The starting design was a 123-residue nanobody set against hypoxanthine phosphoribosyltransferase from candidate division WS6 bacterium 34_10. All structures and effects on binding described here were computed, and none was measured in a laboratory.

Target sequence: MIENNSENEAVYEVLLTEDQISERICELGDEIIEDYKDSDKELILVGILNGAYMFTSDLSKRLEPLSPYVDFIGFSSYPEGEKPNQLPELRLDTKLNIDGKNVIIVEDIVDTGHSIHEAKELLSRKNPNSIKVCSLLSKPSRREIEVEIDYLGFEIPNYWVVGFGLDEDEQFRFNEKIYRKIVR

Starting nanobody: QVQLVETGGGLVQAGGSLRLSCAASGSTFSLLTMGWFRQAPGKEREFVATIYVVLGTTYYADSVKGRFTISRDNGKNMVYLQMHSLKPEDTAIYYCAAAHAYTEYDSSKYNYWGQGTQVTVSS

Structure prediction before any mutation:
């Protein structure tokens, strides 16, 4: 448990241990291997930065039998409390050519669904053979648009979470566990 | 990849007690929630009790509060349902279930299910 011991400061408690996360990533990896082992198309993992950096790294290691390529995509963040009239700005596009290849978008968490929707739209224009979604977490109570998650790690309630790539103001990303924030 | 096996069901007189056990095997570290559901003949499956694996929090259906206790063996893949003050209305097939989700009563969120064990409470 991470605790800021002042009257109005947040308390953080463990939601997912490192062993739970590791075991689940192995299971997801096994599912992906089974689905792609006989494909004649190359596999590219496209991680959504920054949050998915740790999950993408660990998942890619599990997928060694498929020899996947690893690439990333990044969108601009909106300032907290603002809702711009425009779509998020693409800050980093994929480096690799995905035409005719199998793509798995790797996300740390799907809550509203907009990030996955935008990523799928962008990558679909590059004519991949397939696009699937792997997300470590889902918060379906926060959904604003429907998205399909082909490989889901864990489903959680509307908790504020940090660790394993997930942040609060760019902090906590390095933690091996995932913590939920308790506001008091 | 998780297998759940229930034991401990049987016939018991009203007012009696029974303890159900659920053994989980396979990839159990990835489980967040374990629980018990039941289904009486001609009825829909209903929530009985759940326990969050990491958080330790427990939840109960109103109909069993104060009579049933769900618990988990630390470091083991066993979940128990201790039942006291049993009533004929508790007669049902009891199912152990597990999820990769933090959830309580919503059976659709549970990924794994046991085969069930019969509990019969005679008057």
């Amino acid at each position: 448990m991470i605790e800021n011991n002042s009257e109005n400061e947040a308390v953080y408690e463990v939601l997912l241990t490192e062993d739970q996360i590791s075991e689940r990533i192995c299971e997801l990896g096994d599912e992906i291997i089974e689905d792609y082992k006989d494909s004649d198309k190359e596999l590219i993992l496209v991680g959504i930065l920054n949050g998915a950096y740790m999950f993408t790294s660990d998942l890619s290691k599990r997928l060694e039998p498929l020899s996947p390529y690893v690439d990333f995509i990044g969108f601009s963040s909106y300032p907290e409390g603002e809702k711009p009239n425009q779509l998020p700005e693409l800050r980093l596009d994929t480096k690799l050519n995905i035409d005719g290849k199998n793509v798995i978008i790797v996300e740390d968490i799907v809550d509203t669904g907009h990030s996955i929707h935008e990523a799928k739209e962008l990558l679909s224009r590059k004519n991949p053979n397939s696009i699937k979604v792997c997300s470590l977490l889902s918060k379906p109570s926060r959904r604003e648009i429907e998205v399909e998650i082909d490989y889901l790690g864990f489903e959680i309630p509307n908790y504020w979470v940090v660790g394993f790539g997930l942040d609060e103001d760019e902090q906590f990303r390095f933690n091996e566990k995932i913590y939920r924030k308790i506001v008091r | 990849q998780v297998q759940l096996v229930e034991t401990g069901g049987g016939l018991v007189q009203a007012g009696g007690s029974l303890r159900l056990s659920c053994a989980a095997s396979g990839s159990t570290f990835s489980l967040l929630t374990m629980g018990w559901f039941r289904q009486a003949p001609g009825k829909e499956r209903e929530f009985v009790a759940t326990i969050y694996v990491v958080l330790g929090t427990t939840y109960y259906a109103d109909s069993v509060k104060g009579r049933f206790t769900i618990s988990r063996d630390n470091g083991k893949n066993m979940v128990y349902l201790q039942m006291h003050s049993l009533k004929p209305e508790d007669t049902a097939i009891y199912y152990c279930a597990a999820a990769h989700a933090y959830t309580e009563y919503d059976s659709s969120k549970y990924n794994y299910w046991g085969q069930g064990t019969q509990v019969t409470v005679s008057s």

Numbering runs sequentially along each chain, not by an antibody scheme. The binder's CDR1 lay along a target helix carrying Q20, E23, R24 and E27, and also reached target L16 and F154. CDR2 touched target E13. In CDR3, H100 and Y102 paired their backbones with that of target E155, which also formed a salt bridge with binder K109.

The first step changed the binder from H to Y at position 100. Besides its backbone pairing, the histidine had leaned on target R24 and hydrogen-bonded to it. The variant was expected to bind far more weakly than the starting design. It could not be placed reliably on the target, so no contacts explained the loss.

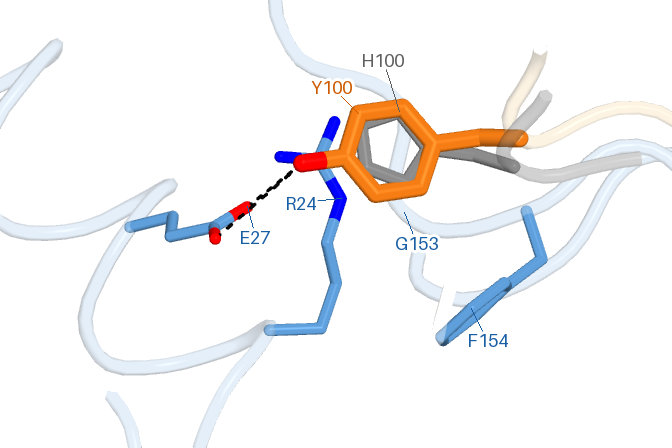
H to Y at position 100, with the old side chain in gray, the new one in orange, and target R24, E27 and F154 in blue. Dashes in these pictures mark polar contacts in a single prediction; the text follows the consensus of the predictions, so the two can differ.

Next came F to L at position 29, where the phenylalanine had rested against target E23 and made a backbone hydrogen bond to target Q20. Predicted binding improved, and this became the best design so far. Leucine kept the E23 contact without the Q20 bond, binder S30 also met E23, and binder L55 eased away from target E13. Removing the ring may have let CDR1 settle differently against the helix.

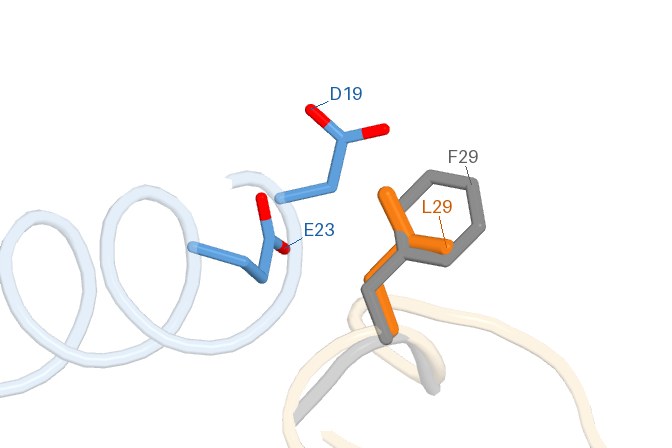
F to L at position 29, beside target D19 and E23.

The following step was L to Y at position 31, a residue that held target Q20 through its backbone. Grafting it onto the best design so far left the modelled grip about the same, and it was not kept. The Q20 bond survived, as suits an interaction that needs no particular side chain. New CDR2 contacts with target E13 and V14 may have offset those CDR1 lost with target E23 and E27.

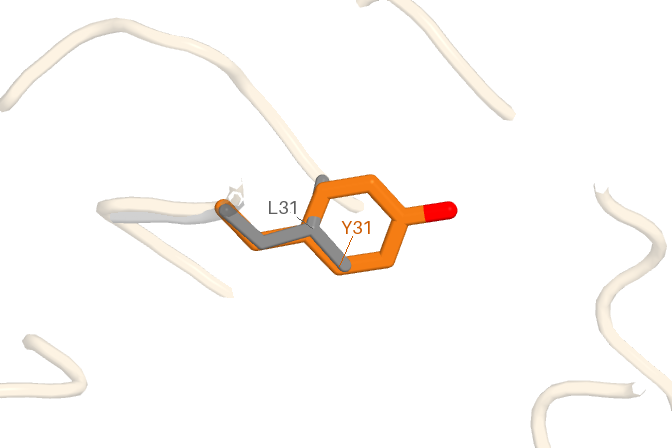
Close-up of L to Y at position 31.

Three replacements then came together: L to M at position 31, L to G at position 32 and L to I at position 55. Binder L31 had bonded to target Q20, L32 had nestled against target L16 and F154, and L55 had only grazed the target strand from E13 to L15. With these installed, the design was predicted to be a far inferior binder. M31 kept its bond and I55 reached E13 and L15, but G32 made no lasting contact, and binder H100 lost its pairing with target E155. Uncovering the hydrophobic patch was a plausible cause, though the glycine was never tried alone.

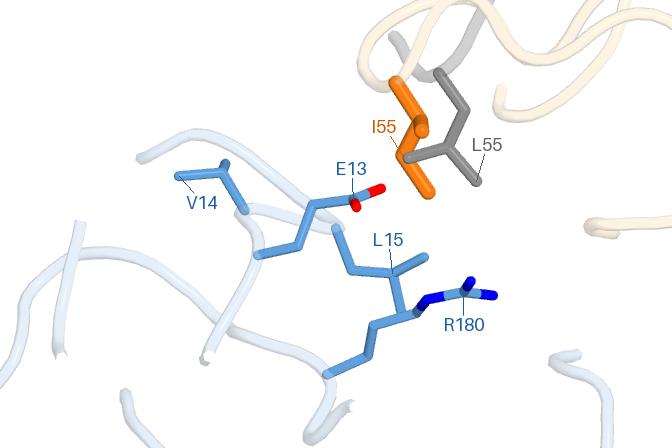
L to I at position 55, near target E13, V14, L15 and R180.

Another step combined L to N at position 29, H to D at position 100 and Y to I at position 102. The leucine had touched target E23, and the histidine target R24 and E155. The tyrosine had lain against target L15 and P157, hydrogen-bonding to the backbones of L15 and E155. Much weaker binding was expected than for the best design so far. No dependable pose emerged, although altering both residues that paired with E155 may have unseated CDR3.

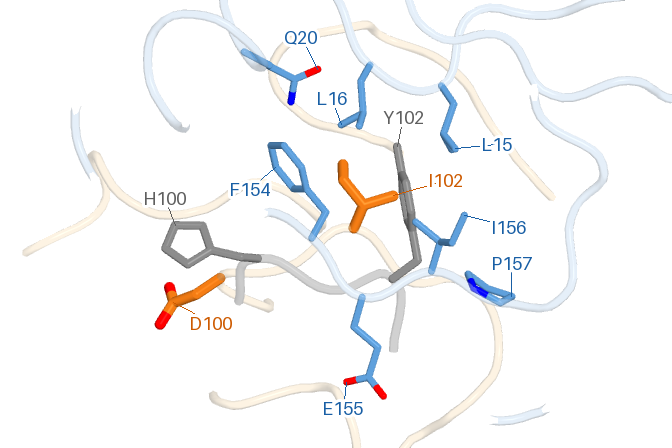
Y to I at position 102 and H to D at position 100, with target L15, F154, E155 and P157.

L to S at position 29 was then tried, again replacing the leucine that touched target E23. Computed binding stayed roughly level, and leucine remained. Serine made the same contact, suggesting that it did not require a large hydrophobic side chain.

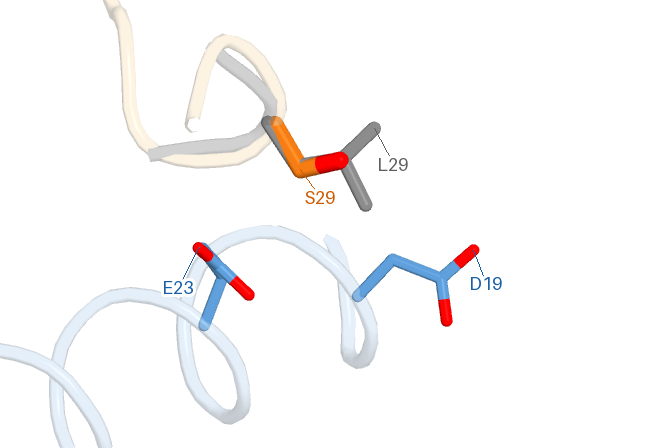
L to S at position 29, beside target D19 and E23.

The next replacements were S to K at position 27, L to F at position 32 and L to I at position 55. The serine had hydrogen-bonded to target E23 and touched target E27, while binder L32 covered target L16 and F154 and binder L55 skimmed the strand. Adding all three greatly loosened the predicted grip. The variant's placement was uncertain, so crowding by the new ring at position 32 could only be a guess.

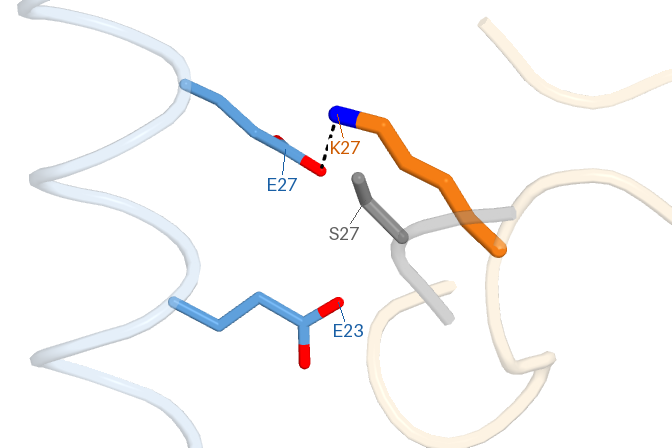
S to K at position 27, beside target E23 and E27.

L to F at position 55 followed on its own, where the leucine had brushed target E13, V14 and L15. With it installed, the nanobody was modelled as an inferior binder. The ring made steadier contact with E13 and L15, so the contacts did not explain the decline, and touching more of the target was evidently not enough.

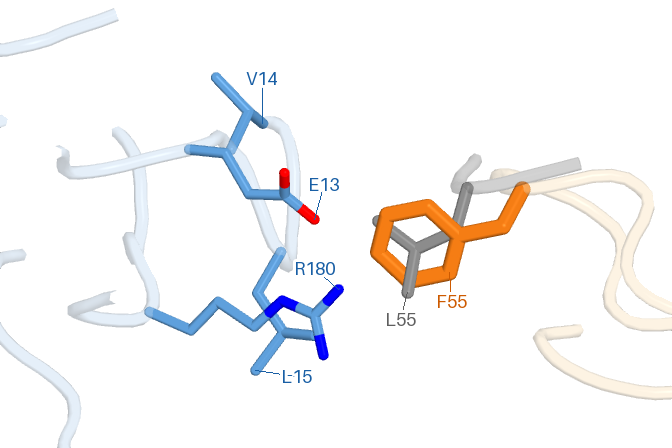
L to F at position 55, near target E13, V14, L15 and R180.

The step after that was H to F at position 100, replacing the histidine bonded to target R24 and E155. The variant was expected to bind more weakly than the best design so far. Phenylalanine still lay against R24 and paired with the E155 backbone, but it could not hydrogen-bond to the arginine. Losing that bond with nothing gained in exchange probably accounted for the cost.

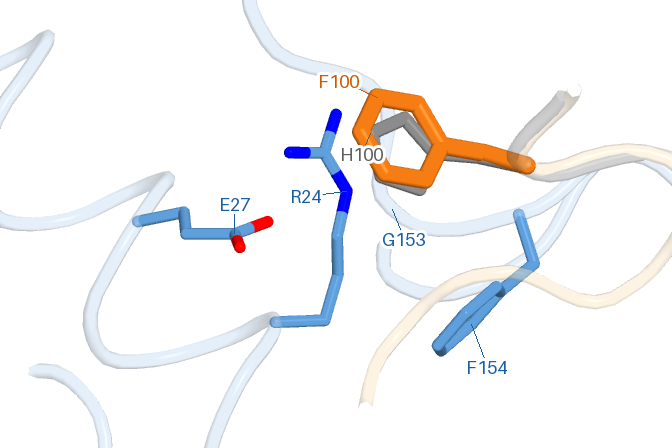
H to F at position 100, with target R24, E27 and F154.

Then came S to G at position 27, L to M at position 31 and Y to E at position 102. On the target, the serine had engaged E23 and E27, the leucine Q20, and the tyrosine L15, E155 and P157. Predicted binding deteriorated sharply. CDR1 gained backbone hydrogen bonds to the helix, and M31 kept its own. Binder E102 held E155 and P157 and bonded to target Y159, but lost L15 entirely. Trading an aromatic bridge for a negative charge near an acidic surface may have outweighed the new bonds.

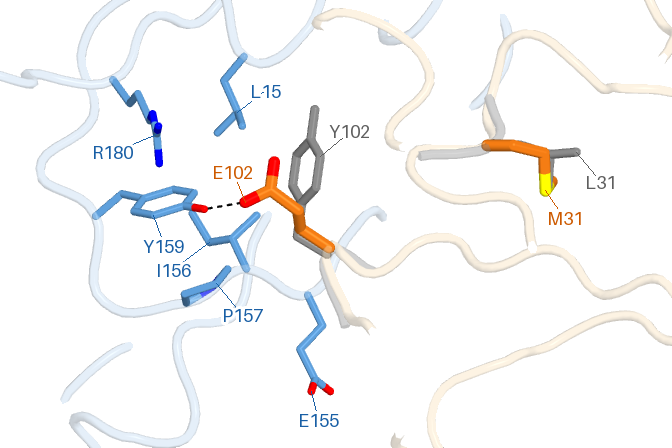
Y to E at position 102 and L to M at position 31, with target L15, E155, P157 and Y159.

L to I at position 32 reshaped the side chain resting on target L16 and F154. Grafting it in improved the modelled grip, and it was carried forward alongside L29. Isoleucine kept both contacts, while binder V54 and L55 came against target V14 and E13, respectively. Its different branching may have preserved the hydrophobic fit while letting CDR2 sit closer.

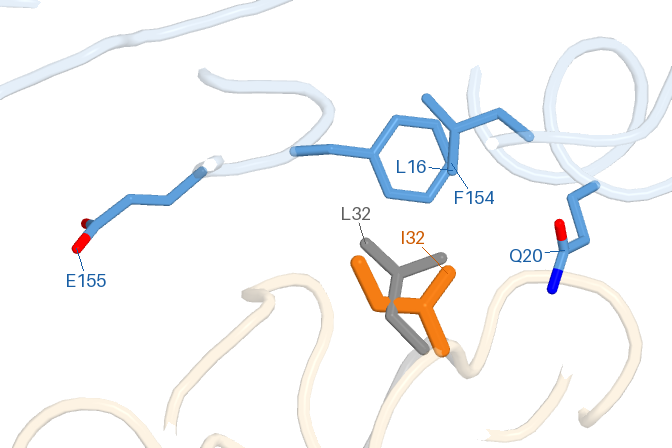
L to I at position 32, with target L16, Q20, F154 and E155.

The next step joined S to P at position 27, L to W at position 55 and Y to T at position 102. The serine had met target E23 and E27, the leucine target E13, and the tyrosine had spanned target L15, E155 and P157. The result was predicted to be a much poorer binder, and it had no trustworthy pose. Proline lacks serine's hydroxyl and threonine lacks tyrosine's reach, but the individual effects could not be separated.

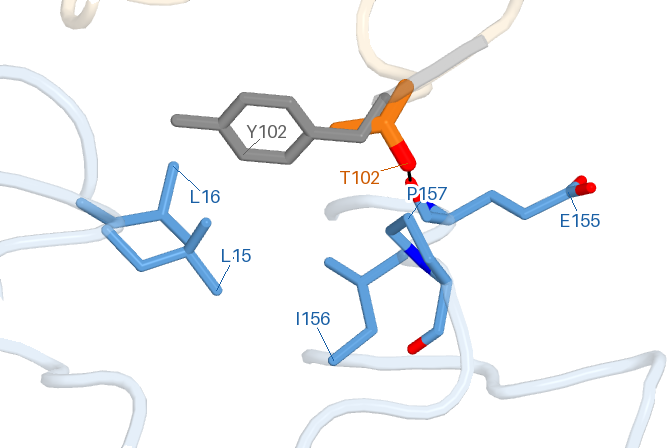
Y to T at position 102, with target L15, E155 and P157.

Within CDR1, S to T at position 27, L to I at position 29 and L to E at position 31 were tried together. Between them, the old residues had contacted target Q20, E23 and E27. Binding was expected to be far weaker than that of the best design so far. No reliable contacts were available, though the added glutamate might have been repelled by the acidic helix.

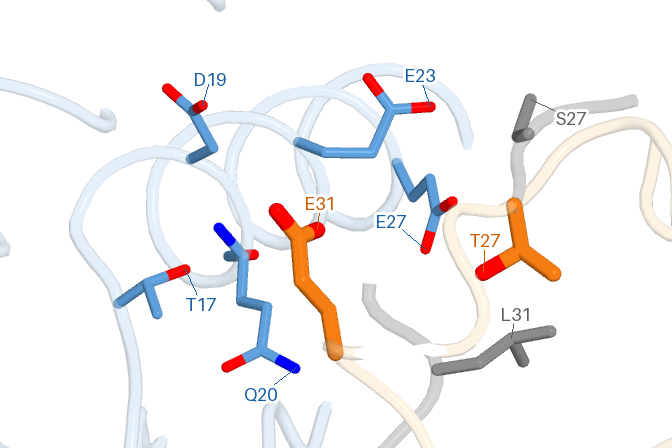
L to E at position 31 and S to T at position 27, laid onto the earlier design's pose near target D19, Q20, E23 and E27.

Another set comprised L to G at position 29, Y to N at position 52 and A to G at position 101. The leucine had touched target E23 and the alanine target E155, while the tyrosine had no consistent partner. Computed binding fell steeply. The model found no convincing placement, perhaps because the glycines made two binding loops too flexible.

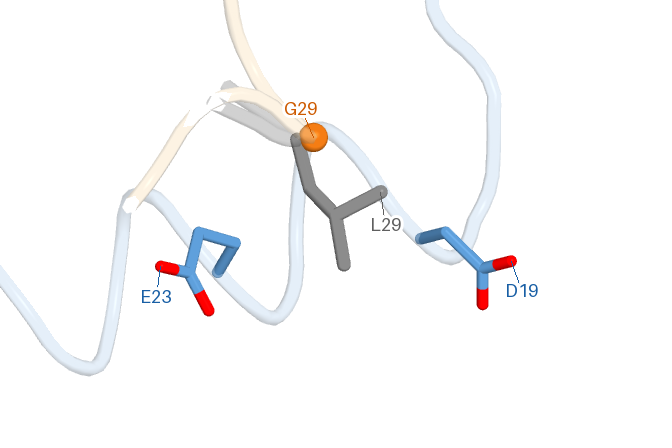
L to G at position 29, laid onto the earlier design's pose beside target D19 and E23.

The following step brought S to R at position 27, V to L at position 54 and H to Y at position 100. On the target, the serine had engaged E23 and E27, the valine V14, and the histidine R24 and E155. Grafting these on tightened the predicted grip, and all three joined the best design so far.

Binder R27 formed salt bridges with target E23 and D30, and binder L54 spread across target V14, L15 and T17. Binder L29 gained target D19, while binder L31 lost its bond to target Q20. Y100 kept the R24 contact and the E155 pairing, but not the hydrogen bond to R24. Since that tyrosine alone had fared badly in the starting design, the gain plausibly came from charge pairing and broader strand coverage, although neither was isolated.

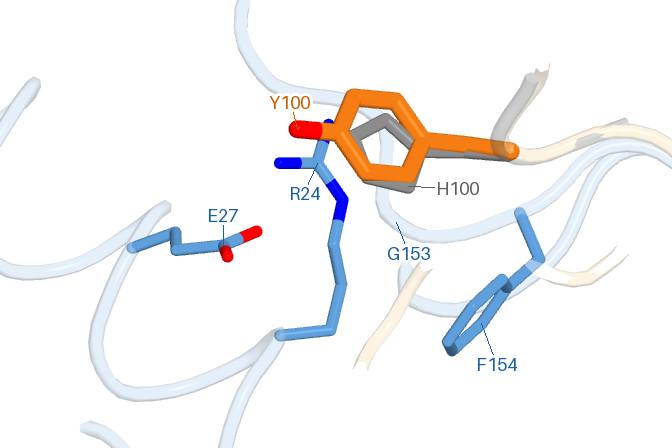
H to Y at position 100, with target R24, E27, G153 and F154.

S to I at position 30 replaced a serine that sat among target E23, R24 and F154 and hydrogen-bonded to target E27. With it installed, the design was modelled as a far inferior binder. Isoleucine still touched E23 and R24 but lost F154 and the E27 bond. The site probably needed a small polar side chain and had little room for a branched hydrocarbon.

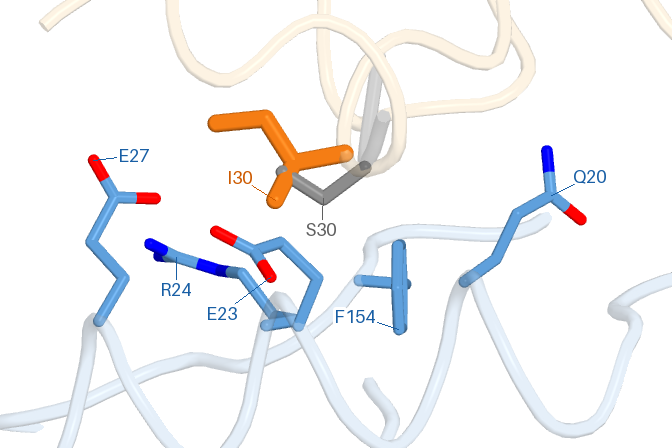
S to I at position 30, among target E23, R24, E27 and F154.

Next were L to A at position 29, Y to F at position 100 and Y to K at position 102. Binder L29 had touched target D19 and E23, Y100 target R24 and E155, and Y102 target L15, E155 and P157. The variant was expected to bind far more weakly than the best design so far. Its pose was unresolved, but the result matched those of the other combinations that removed Y102.

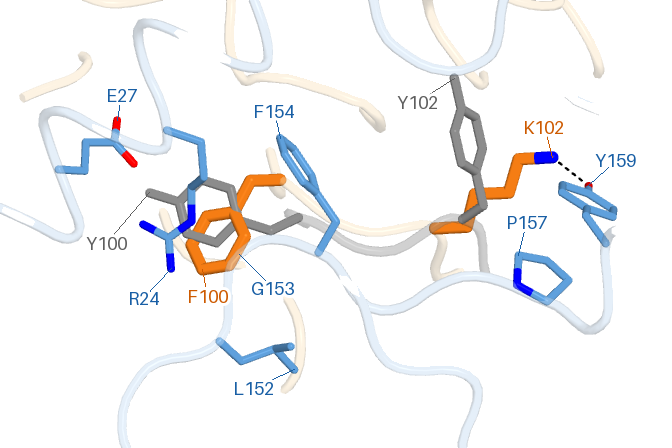
Y to K at position 102 and Y to F at position 100, with target R24, F154, P157 and Y159.

A further step made R to S at position 27, Y to G at position 52 and L to V at position 54. The arginine had paired with target E23 and D30, the tyrosine had just reached target Y159, and the leucine had covered target V14, L15 and T17. Predicted binding deteriorated greatly. Binder S27 only skimmed the helix, G52 held nothing, and V54 kept V14 alone, although binder L31 regained target Q20. This supported a role for R27 and L54, but losing the ring at position 52 may also have destabilized CDR2.

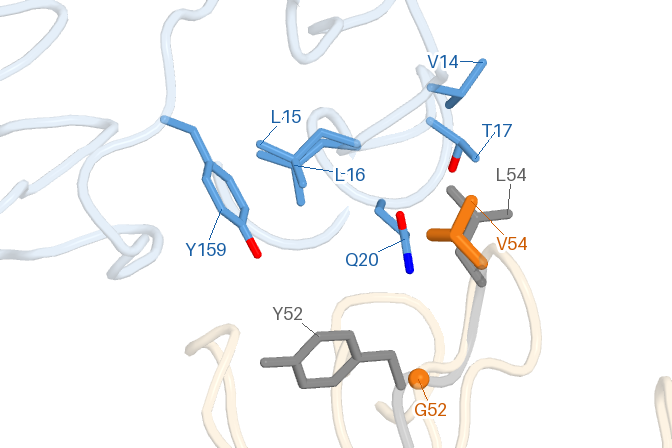
L to V at position 54 and Y to G at position 52, with target V14, L15, T17 and Y159.

The best design overall carried S to R at position 27, F to L at position 29, L to I at position 32, V to L at position 54 and H to Y at position 100. Its interface was modelled with confidence, and it was predicted to bind far better than the start.

Final nanobody: QVQLVETGGGLVQAGGSLRLSCAASGRTLSLITMGWFRQAPGKEREFVATIYVLLGTTYYADSVKGRFTISRDNGKNMVYLQMHSLKPEDTAIYYCAAAYAYTEYDSSKYNYWGQGTQVTVSS

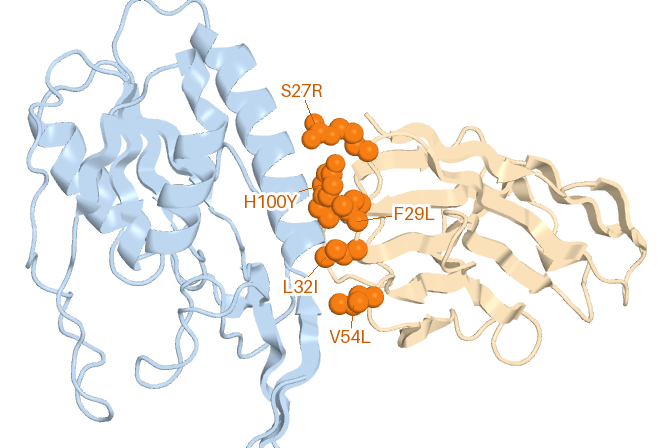
The whole final complex, with the target in pale blue, the binder in pale orange and the side chains that differ from the start as orange spheres.

The predictions favored a binder that met the target's acidic helix with arginine at position 27 and a small hydrogen-bonding serine at position 30. They favored aliphatic side chains on the neighboring surface, with isoleucine at position 32 over target L16 and F154, and leucine at position 54 along the strand. In CDR3, they favored keeping Y102 across target L15 and P157, with the backbones of positions 100 and 102, A101 and the charge of K109 all engaging target E155. Position 100 preferred histidine in single replacements and accepted tyrosine in the design carrying R27 and L54. Position 29 took leucine or serine, and position 31 leucine or tyrosine.

The clearest things to avoid were isoleucine at position 30 and phenylalanine at position 55. Removing Y102 or Y52, or putting glycine or phenylalanine at position 32, also went with much weaker predicted binding, though those replacements were only seen in combination with others.